# Mutating an antibody Fv against a SWIRM domain-containing protein

Target, a SWIRM domain-containing protein from Amphimedon queenslandica: MCSTGKTKYSLTPLNITYSPGVEQLDHEEKQICSVHRILPDVYLHCKGVMIAESRKCGGKLRLMDARKLCRIDVNKTRKIYNHLVSKKLVQPPS

Starting antibody Fv: VH: QVQLQQSRAELARPGASVKMSCKASGYTSTSYSFQWVKQRPGQALEWIGYIILENGYSKNNQKFKDKATLTADKSSSTAYMQLSSLTSDDSAVYYCARRTFDSAYWGQGTTLTVSS VL: DIVLTQSPAILSVTPGDSVSLSCRASQSVYLSLHWYQQRSHESPRLLITYVALSQSGIPSRFSGNGSGTDFTLNINSVETEDFGMYFCQQNYNGVMTFGGGTKLEIK

Predicted complex (target, then binder):
């Protein structure tokens, strides 16, 4: 079945049930990883480096610098970054 | 505050099996793992495995694949570990823990003594 | 399998001394290295997660640094309640591995 153009970039959620790192995720983080097709260990690594880097600057981290730290797809990096901002684990620059 | 209450000390004979429990209370998510760890007197911590209450998925250290069986009861927020074919090497304190990204909550430990 | 090697095995100090405890991994664990304290007859207590992220309520005299394979726990001005065992732990590969521990004891 051919999808409309609206859904051509919408992928099936990733099954992370057996993925390394899943044991450290809360429910919301599991949804982010599954929906955006981010492996849990990749998510956790990016979370760790973003938080660690933000502590060098009073909790602040630019998305541009987060992209350099994670070295994964920029859209996936943005999803992780936005989640950390929403949880106040990092702050965007003023 | 999350609290983990483990079952009481066990005394067993070689060849027997025991089943110990770890009950979580306070705010608890079913999505985090229950970790099991062994510690013999004066020795390091040794990881046994984990179980996730949400879906019952468990993963064991290969060393304990035939020794430890991990189960859970989601409705009571309780994880279980059964140790089979006991020997004196199984005499240890067994801890459960809830491990998240940035937190760990440990039970008080269950002491198992295996003696003739 | 990832092996964590802690050194020294025993560290004898006087209260007020500053110390550093070493943990080395057999392969890179990136930032997935954590530190626990275990006092005599107690459960382990998480001190530091992800190399340097202190747990709530941990005294500021505890700090961590390192990356990849070489990690350090620092204790500035050791206090009497700090004596006990210290373990490093990795979970980069979805399993837990513990180091053999460093015993911090009074000289």
């Amino acid at each position: 079945m051919c999808s409309t153009g609206k859904t051509k970039y919408s992928l099936t959620p990733l099954n992370i049930t057996y993925s390394p790192g899943v044991e450290q995720l809360d429910h919301e983080e599991k949804q982010i990883c599954s929906v955006h097709r981010i492996l849990p260990d990749v998510y956790l690594h990016c979370k760790g480096v973003m938080i660690a880097e933000s502590r060098k600057c009073g909790g602040k981290l630019r998305l541009m610098d987060a992209r350099k730290l994670c070295r994964i797809d920029v859209n996936k990096t943005r999803k992780i970054y936005n989640h950390l901002v929403s949880k106040k684990l990092v702050q965007p620059p003023s | 505050q999350v609290q983990l209450q483990q079952s009481r000390a066990e005394l067993a004979r070689p060849g027997a099996s025991v089943k110990m429990s770890c009950k979580a209370s306070g705010y608890t998510s079913t999505s985090y793992s229950f970790q099991w760890v062994k510690q013999r007197p004066g020795q390091a911590l040794e990881w046994i495995g984990y179980i996730i209450l949400e879906n019952g998925y468990s993963k064991n250290n290969q060393k304990f694949k035939d020794k430890a069986t991990l189960t859970a009861d989601k409705s009571s927020s309780t994880a279980y570990m059964q140790l089979s074919s006991l020997t004196s090497d199984d005499s240890a304190v067994y801890y459960c823990a809830r491990r998240t990204f940035d937190s760990a909550y440990w039970g008080q430990g269950t002491t198992l003594t295996v003696s003739s | 399998d990832i092996v964590l090697t802690q050194s020294p095995a025993i560290l004898s100090v006087t209260p007020g001394d500053s110390v550093s405890l070493s943990c080395r991994a057999s392969q890179s664990v990136y930032l997935s290295l954590h530190w626990y304290q275990q006092r005599s007859h107690e459960s382990p207590r998480l001190l530091i997660t992800y190399v340097a992220l202190s747990q709530s309520g941990i005294p500021s005299r505890f700090s961590g640094n390192g990356s990849g394979t070489d990690f350090t726990l620092n204790i500035n001005s050791v206090e009497t309640e700090d004596f006990g065992m210290y373990f490093c732990q990795q979970n980069y590969n979805g399993v837990m591995t513990f180091g053999g521990g460093t015993k911090l004891e009074i000289k």

The site combines a stretch running from T17 to K30, part loop and part helix, with a helical surface from D41 to R55. The prefixes H: and L: mark the antibody's heavy and light chains, and target residues have no prefix. Numbering is sequential along each chain.

At the start, CDR-H1 and CDR-H2 meet Y18 and the E23 to K30 segment, while H:F101 in CDR-H3 rests against L44, K47, G48 and I51. The light chain hydrogen-bonds to Q24 and reaches H45, V49, I51 and R55.

All structures and binding outcomes here are computed, not measured. Each step mutates the best design so far, called the incumbent, and is judged against it.

## Step 1: H:F101M/L:Y50K/L:L53F

H:F101M/L:Y50K/L:L53F gives a much worse predicted binder. The mutations remove the H:F101 ring from its helical patch, replace the CDR-L2 tyrosine that hydrogen-bonds to Q24, and enlarge the leucine beside I51 and R55. The variant has no reliable modelled pose, so its contacts cannot show which change matters. The starting design remains the incumbent.

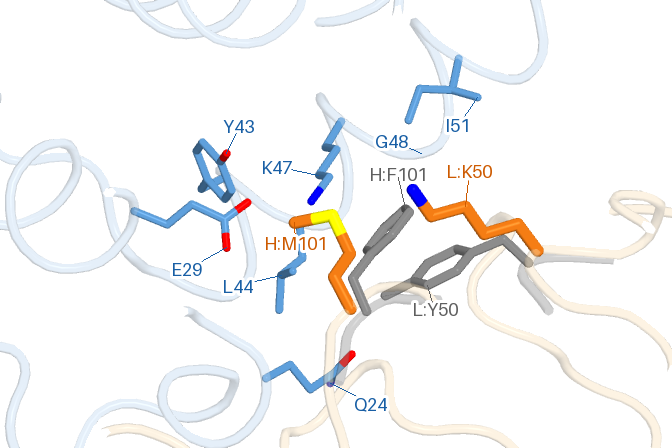
H:F101M and L:Y50K, laid onto the earlier pose near Q24, L44, K47 and I51, with old side chains in gray, new ones in orange and target residues in blue. Each close-up shows one of several predicted models, with close polar atoms joined by dashes; some don't hold up in repeat predictions, and the text doesn't count them.

## Step 2: L:Y30R

The predicted outcome for L:Y30R, relative to the incumbent, is a gain. In CDR-L1, the tyrosine simply leans against H45. Arginine keeps that contact and adds a hydrogen bond to the histidine, probably helped by its long reach and polar tip. This variant becomes the incumbent.

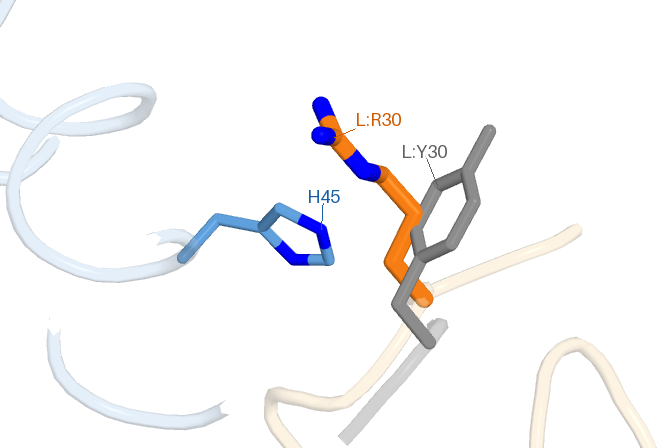
L:Y30R beside H45.

## Step 3: H:E54D/L:R30L/L:N91T

Should H:E54D/L:R30L/L:N91T be adopted, the target is expected to be held about as tightly. The shorter aspartate in CDR-H2 loses the glutamate's salt bridge to K30 and hydrogen bond to H27. Leucine touches H45 without bonding to it. In CDR-L3, L:T91 still bonds to Q24, now through its backbone, and the backbone of L:N93 gains a hydrogen bond to D41. Gains and losses may cancel, and the incumbent stays.

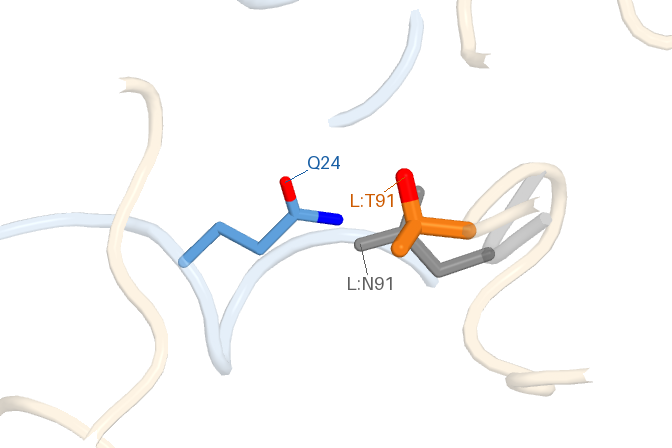
L:N91T beside Q24.

## Step 4: H:N55Y

H:N55Y brings essentially no change in predicted binding. The CDR-H2 asparagine only grazes T17, whereas tyrosine lies against T17, V22 and K30. Its neighbours H:I52 and H:Y57 also pick up V22 and T17, respectively. More contact does not automatically improve a design, and the mutation is not kept.

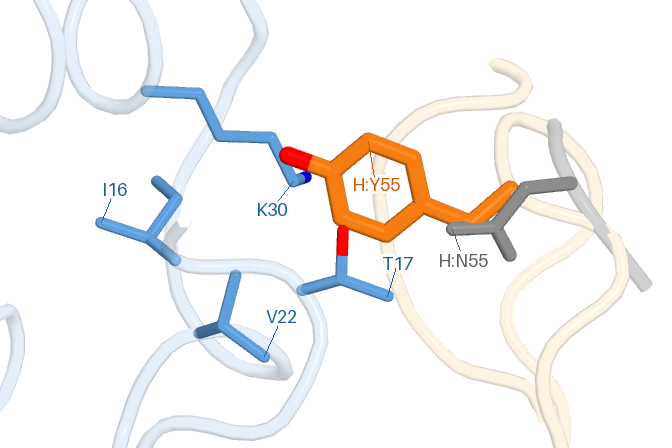
H:N55Y near I16, T17, V22 and K30.

## Step 5: H:Q35N

Against the incumbent, the computed result for H:Q35N is a wash. This CDR-H1 glutamine just brushes E23, and the shorter asparagine makes no lasting contact. Elsewhere, H:S31 gains a hydrogen bond to the L25 backbone. The glutamine seems to contribute little, but the incumbent stands.

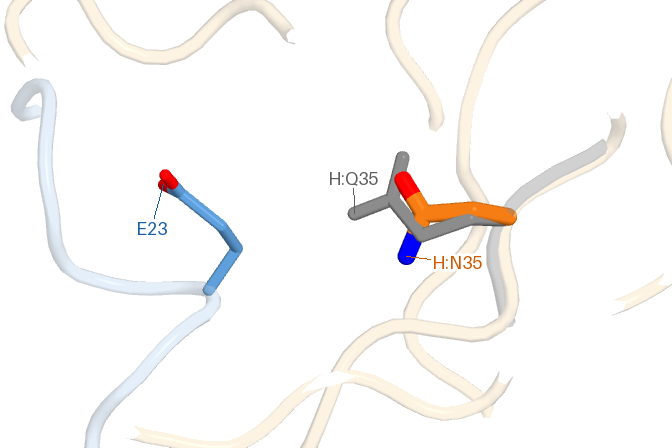
H:Q35N near E23.

## Step 6: H:S33T/H:F101I/L:N91R

With H:S33T/H:F101I/L:N91R, the target is predicted to be held far more weakly. In the incumbent, H:S33 sits against E23, H:F101 covers the helical patch and L:N91 bonds to Q24. Added branching or bulk could crowd these sites, but no dependable pose emerges to test that idea. The mutations are discarded.

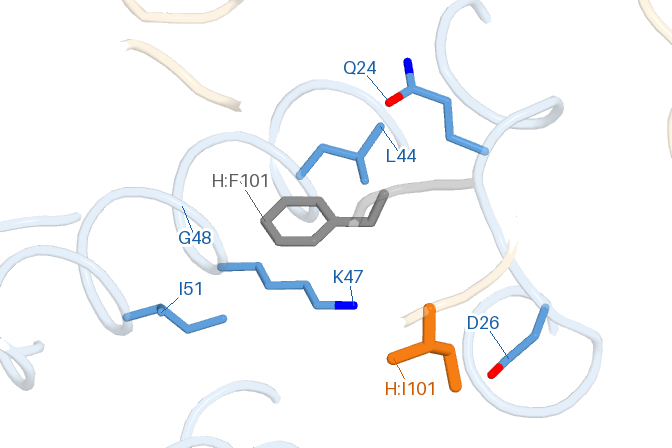
H:F101I, laid onto the earlier pose near Q24, L44, K47, G48 and I51.

## Step 7: H:Y50E

H:Y50E makes a far worse binder in the prediction. The CDR-H2 tyrosine rests against E23, while glutamate loses steady contact with the target. Losing the ring and placing one acid near another are both plausible causes.

The pose also shifts. H:S31 loses D26 and its backbone bond to K30, and H:Y32 loses L25. New contacts, including a salt bridge from L:R30 to D41, do not make up the difference. The tyrosine stays.

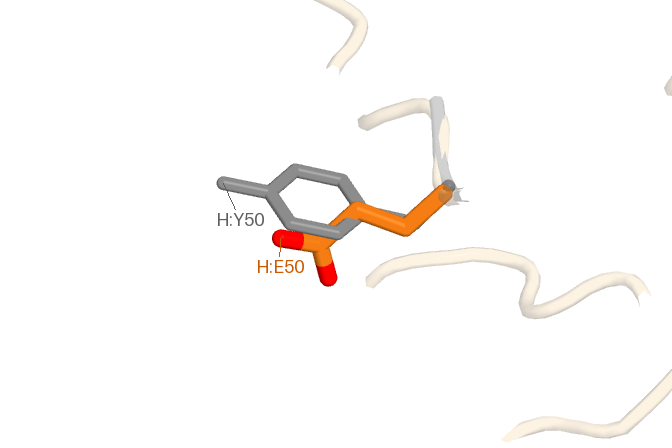
H:Y50E, with the old binder laid onto the new pose and no target residue close enough to draw.

## Step 8: H:Q35Y/H:Y50K/H:R99L

For H:Q35Y/H:Y50K/H:R99L, the modelled outcome is a large loss against the incumbent. Locally the chemistry looks attractive: H:Y35 hydrogen-bonds to E23, and H:K50 replaces the ring contact with a salt bridge to it. In CDR-H3, H:L99 only skims E23 and Q24, as the arginine does.

However, H:S31 loses D26, and the hydrogen bonds from L:R30 to H45 and L:N91 to Q24 disappear. Rebuilding around E23 seems to unsettle the wider interface, and the incumbent is retained.

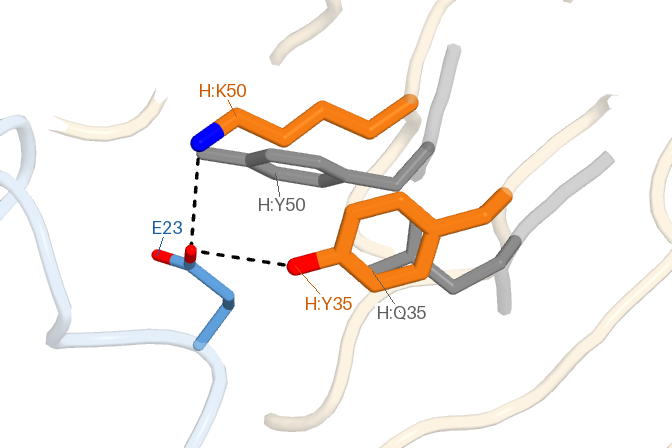
H:Y50K and H:Q35Y around E23.

## Step 9: H:Y50F/L:R30V/L:L53F

Adopting H:Y50F/L:R30V/L:L53F is expected to weaken the hold on the target greatly. H:F50 keeps the E23 contact but lacks a hydroxyl, and L:V30 touches H45 without a hydrogen bond. L:F53 retains I51 and R55 but loses the leucine's contact with A52, while H:F101 loses G48. The larger ring may fit the helix less well, though no mutation is isolated here. None is kept.

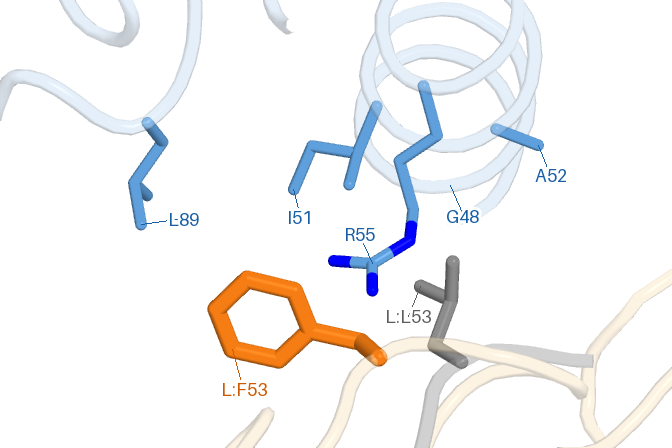
L:L53F near G48, I51, A52 and R55.

## Step 10: H:Y32H/H:E54N/L:R30S

H:Y32H/H:E54N/L:R30S yields a much poorer predicted binder. The CDR-H1 tyrosine spans Q24, L25 and D26, but histidine keeps only D26, adding a bond to its backbone. H:N54 lets go of H27 and K30, and L:S30 bonds to H45 without the arginine's packing.

Step 3 loses the same H:E54 contacts at no net cost, so the missing salt bridge may not be the whole explanation. The incumbent is unchanged.

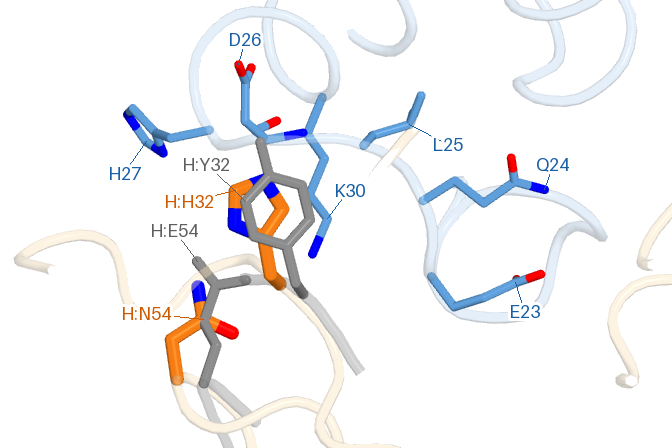
H:Y32H and H:E54N near Q24, L25, D26, H27 and K30.

## Step 11: L:G94R

Compared with the incumbent, L:G94R comes out as a large predicted loss. This CDR-L3 glycine lies at the fringe of P20, G21 and E23. Arginine presses against P20, and no loss of a firm contact explains the result. The loop may need glycine's small size or backbone freedom, and the glycine stays.

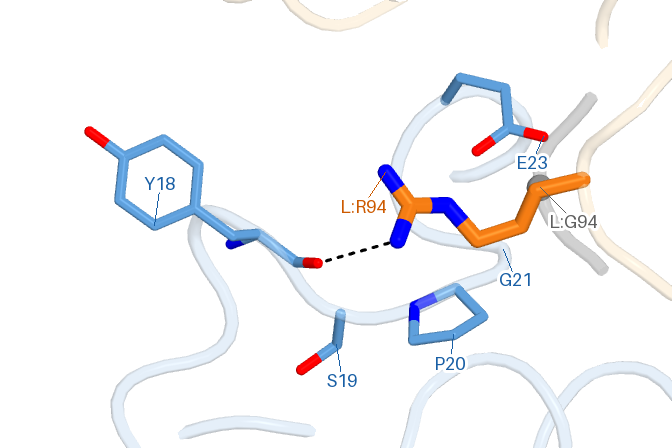
L:G94R near Y18, P20, G21 and E23.

## Step 12: L:L53D

If L:L53D is adopted, the target is predicted to be held much less tightly. Aspartate forms a salt bridge with R55 but gives up the leucine's contacts with I51 and A52. The L:R30 hydrogen bond to H45 also goes. Covering this nonpolar patch appears to be worth more than pairing with the adjacent charge, so leucine remains.

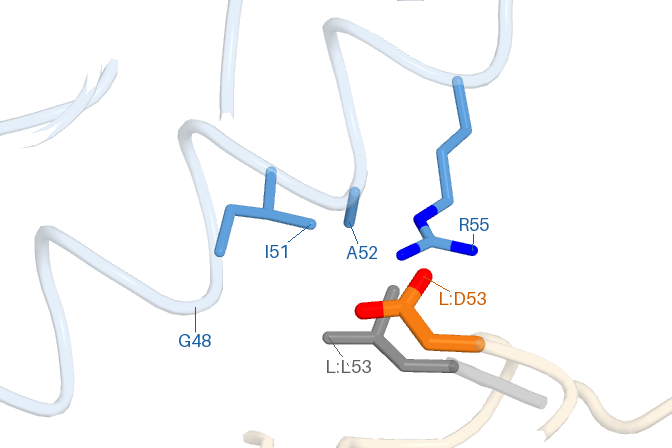
L:L53D near I51, A52 and R55.

## Step 13: L:S54N

L:S54N leaves predicted binding about the same. Both serine and asparagine only brush R55 from CDR-L2, so this conservative polar swap probably has little to act on. It is not carried forward.

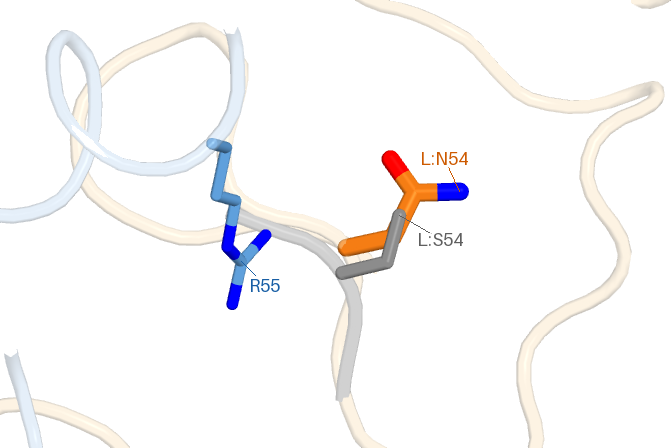
L:S54N near R55.

## Step 14: H:S58T/L:L31I/L:A52S

The computed outcome for H:S58T/L:L31I/L:A52S is a gain over the incumbent. In CDR-L1, the incumbent's leucine contacts H45, while isoleucine reaches H45, G48 and V49. Neither H:S58 nor H:T58 engages the target, and L:S52 makes only glancing contact with the target's A52 and R55.

A closer fit of isoleucine to the helix is the likeliest explanation, but the mutations are not tested separately. All three enter the new incumbent.

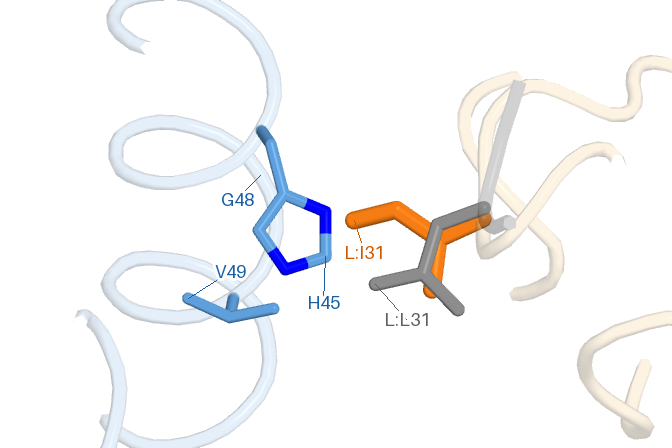
L:L31I beside H45, G48 and V49.

## Step 15: H:S31G/H:F101M/L:S52Y

Should H:S31G/H:F101M/L:S52Y be taken up, the modelled hold on the target becomes far weaker. Glycine keeps the backbone bond to K30 but loses the serine's contact with D26 and its bond to the H27 backbone. Methionine retains L44 and K47 but not G48 or I51. L:Y52 settles against the target's A52, which apparently cannot offset these losses. The incumbent stays.

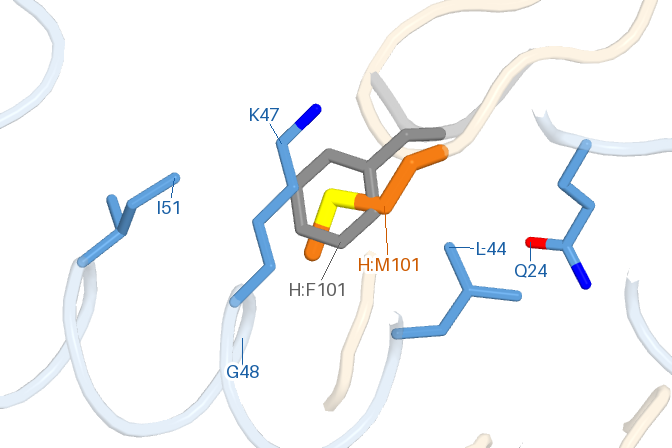
H:F101M near L44, K47, G48 and I51.

## The resulting design

The best design is that of step 14, carrying H:S58T/L:Y30R/L:L31I/L:A52S. It is predicted to bind far better than the start, with a confidently modelled interface.

Final Fv: VH: QVQLQQSRAELARPGASVKMSCKASGYTSTSYSFQWVKQRPGQALEWIGYIILENGYTKNNQKFKDKATLTADKSSSTAYMQLSSLTSDDSAVYYCARRTFDSAYWGQGTTLTVSS VL: DIVLTQSPAILSVTPGDSVSLSCRASQSVRISLHWYQQRSHESPRLLITYVSLSQSGIPSRFSGNGSGTDFTLNINSVETEDFGMYFCQQNYNGVMTFGGGTKLEIK

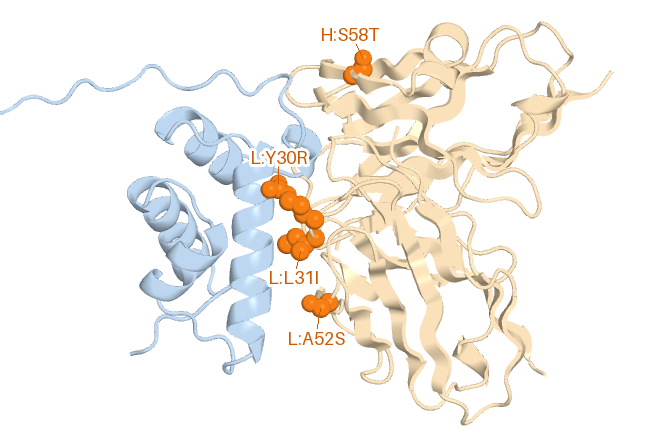
The final complex, with the target in pale blue, the binder in pale orange and side chains that differ from the start as orange spheres.

## What this target wants

Along E23 to K30, the predictions favor the original residues: small, hydrogen-bonding serines at H:31 and H:33, tyrosines at H:32 and H:50, and polar partners for Q24 at L:50 and L:91. Of these, only H:50 is tested alone. H:E54 pairs with K30 but may be dispensable.

On the helical surface, they favor closely fitting hydrophobic side chains: phenylalanine at H:101, leucine at L:53 and probably isoleucine at L:31. Every variant replacing H:F101 fares much worse, though always alongside other mutations. Arginine is preferred to tyrosine at L:30, where it contacts H45, although its hydrogen bond is absent from the final model.

The predictions disfavor an acid at H:50 or L:53 and arginine in place of L:G94. They also warn against trusting a new salt bridge when existing packing is given up to make it.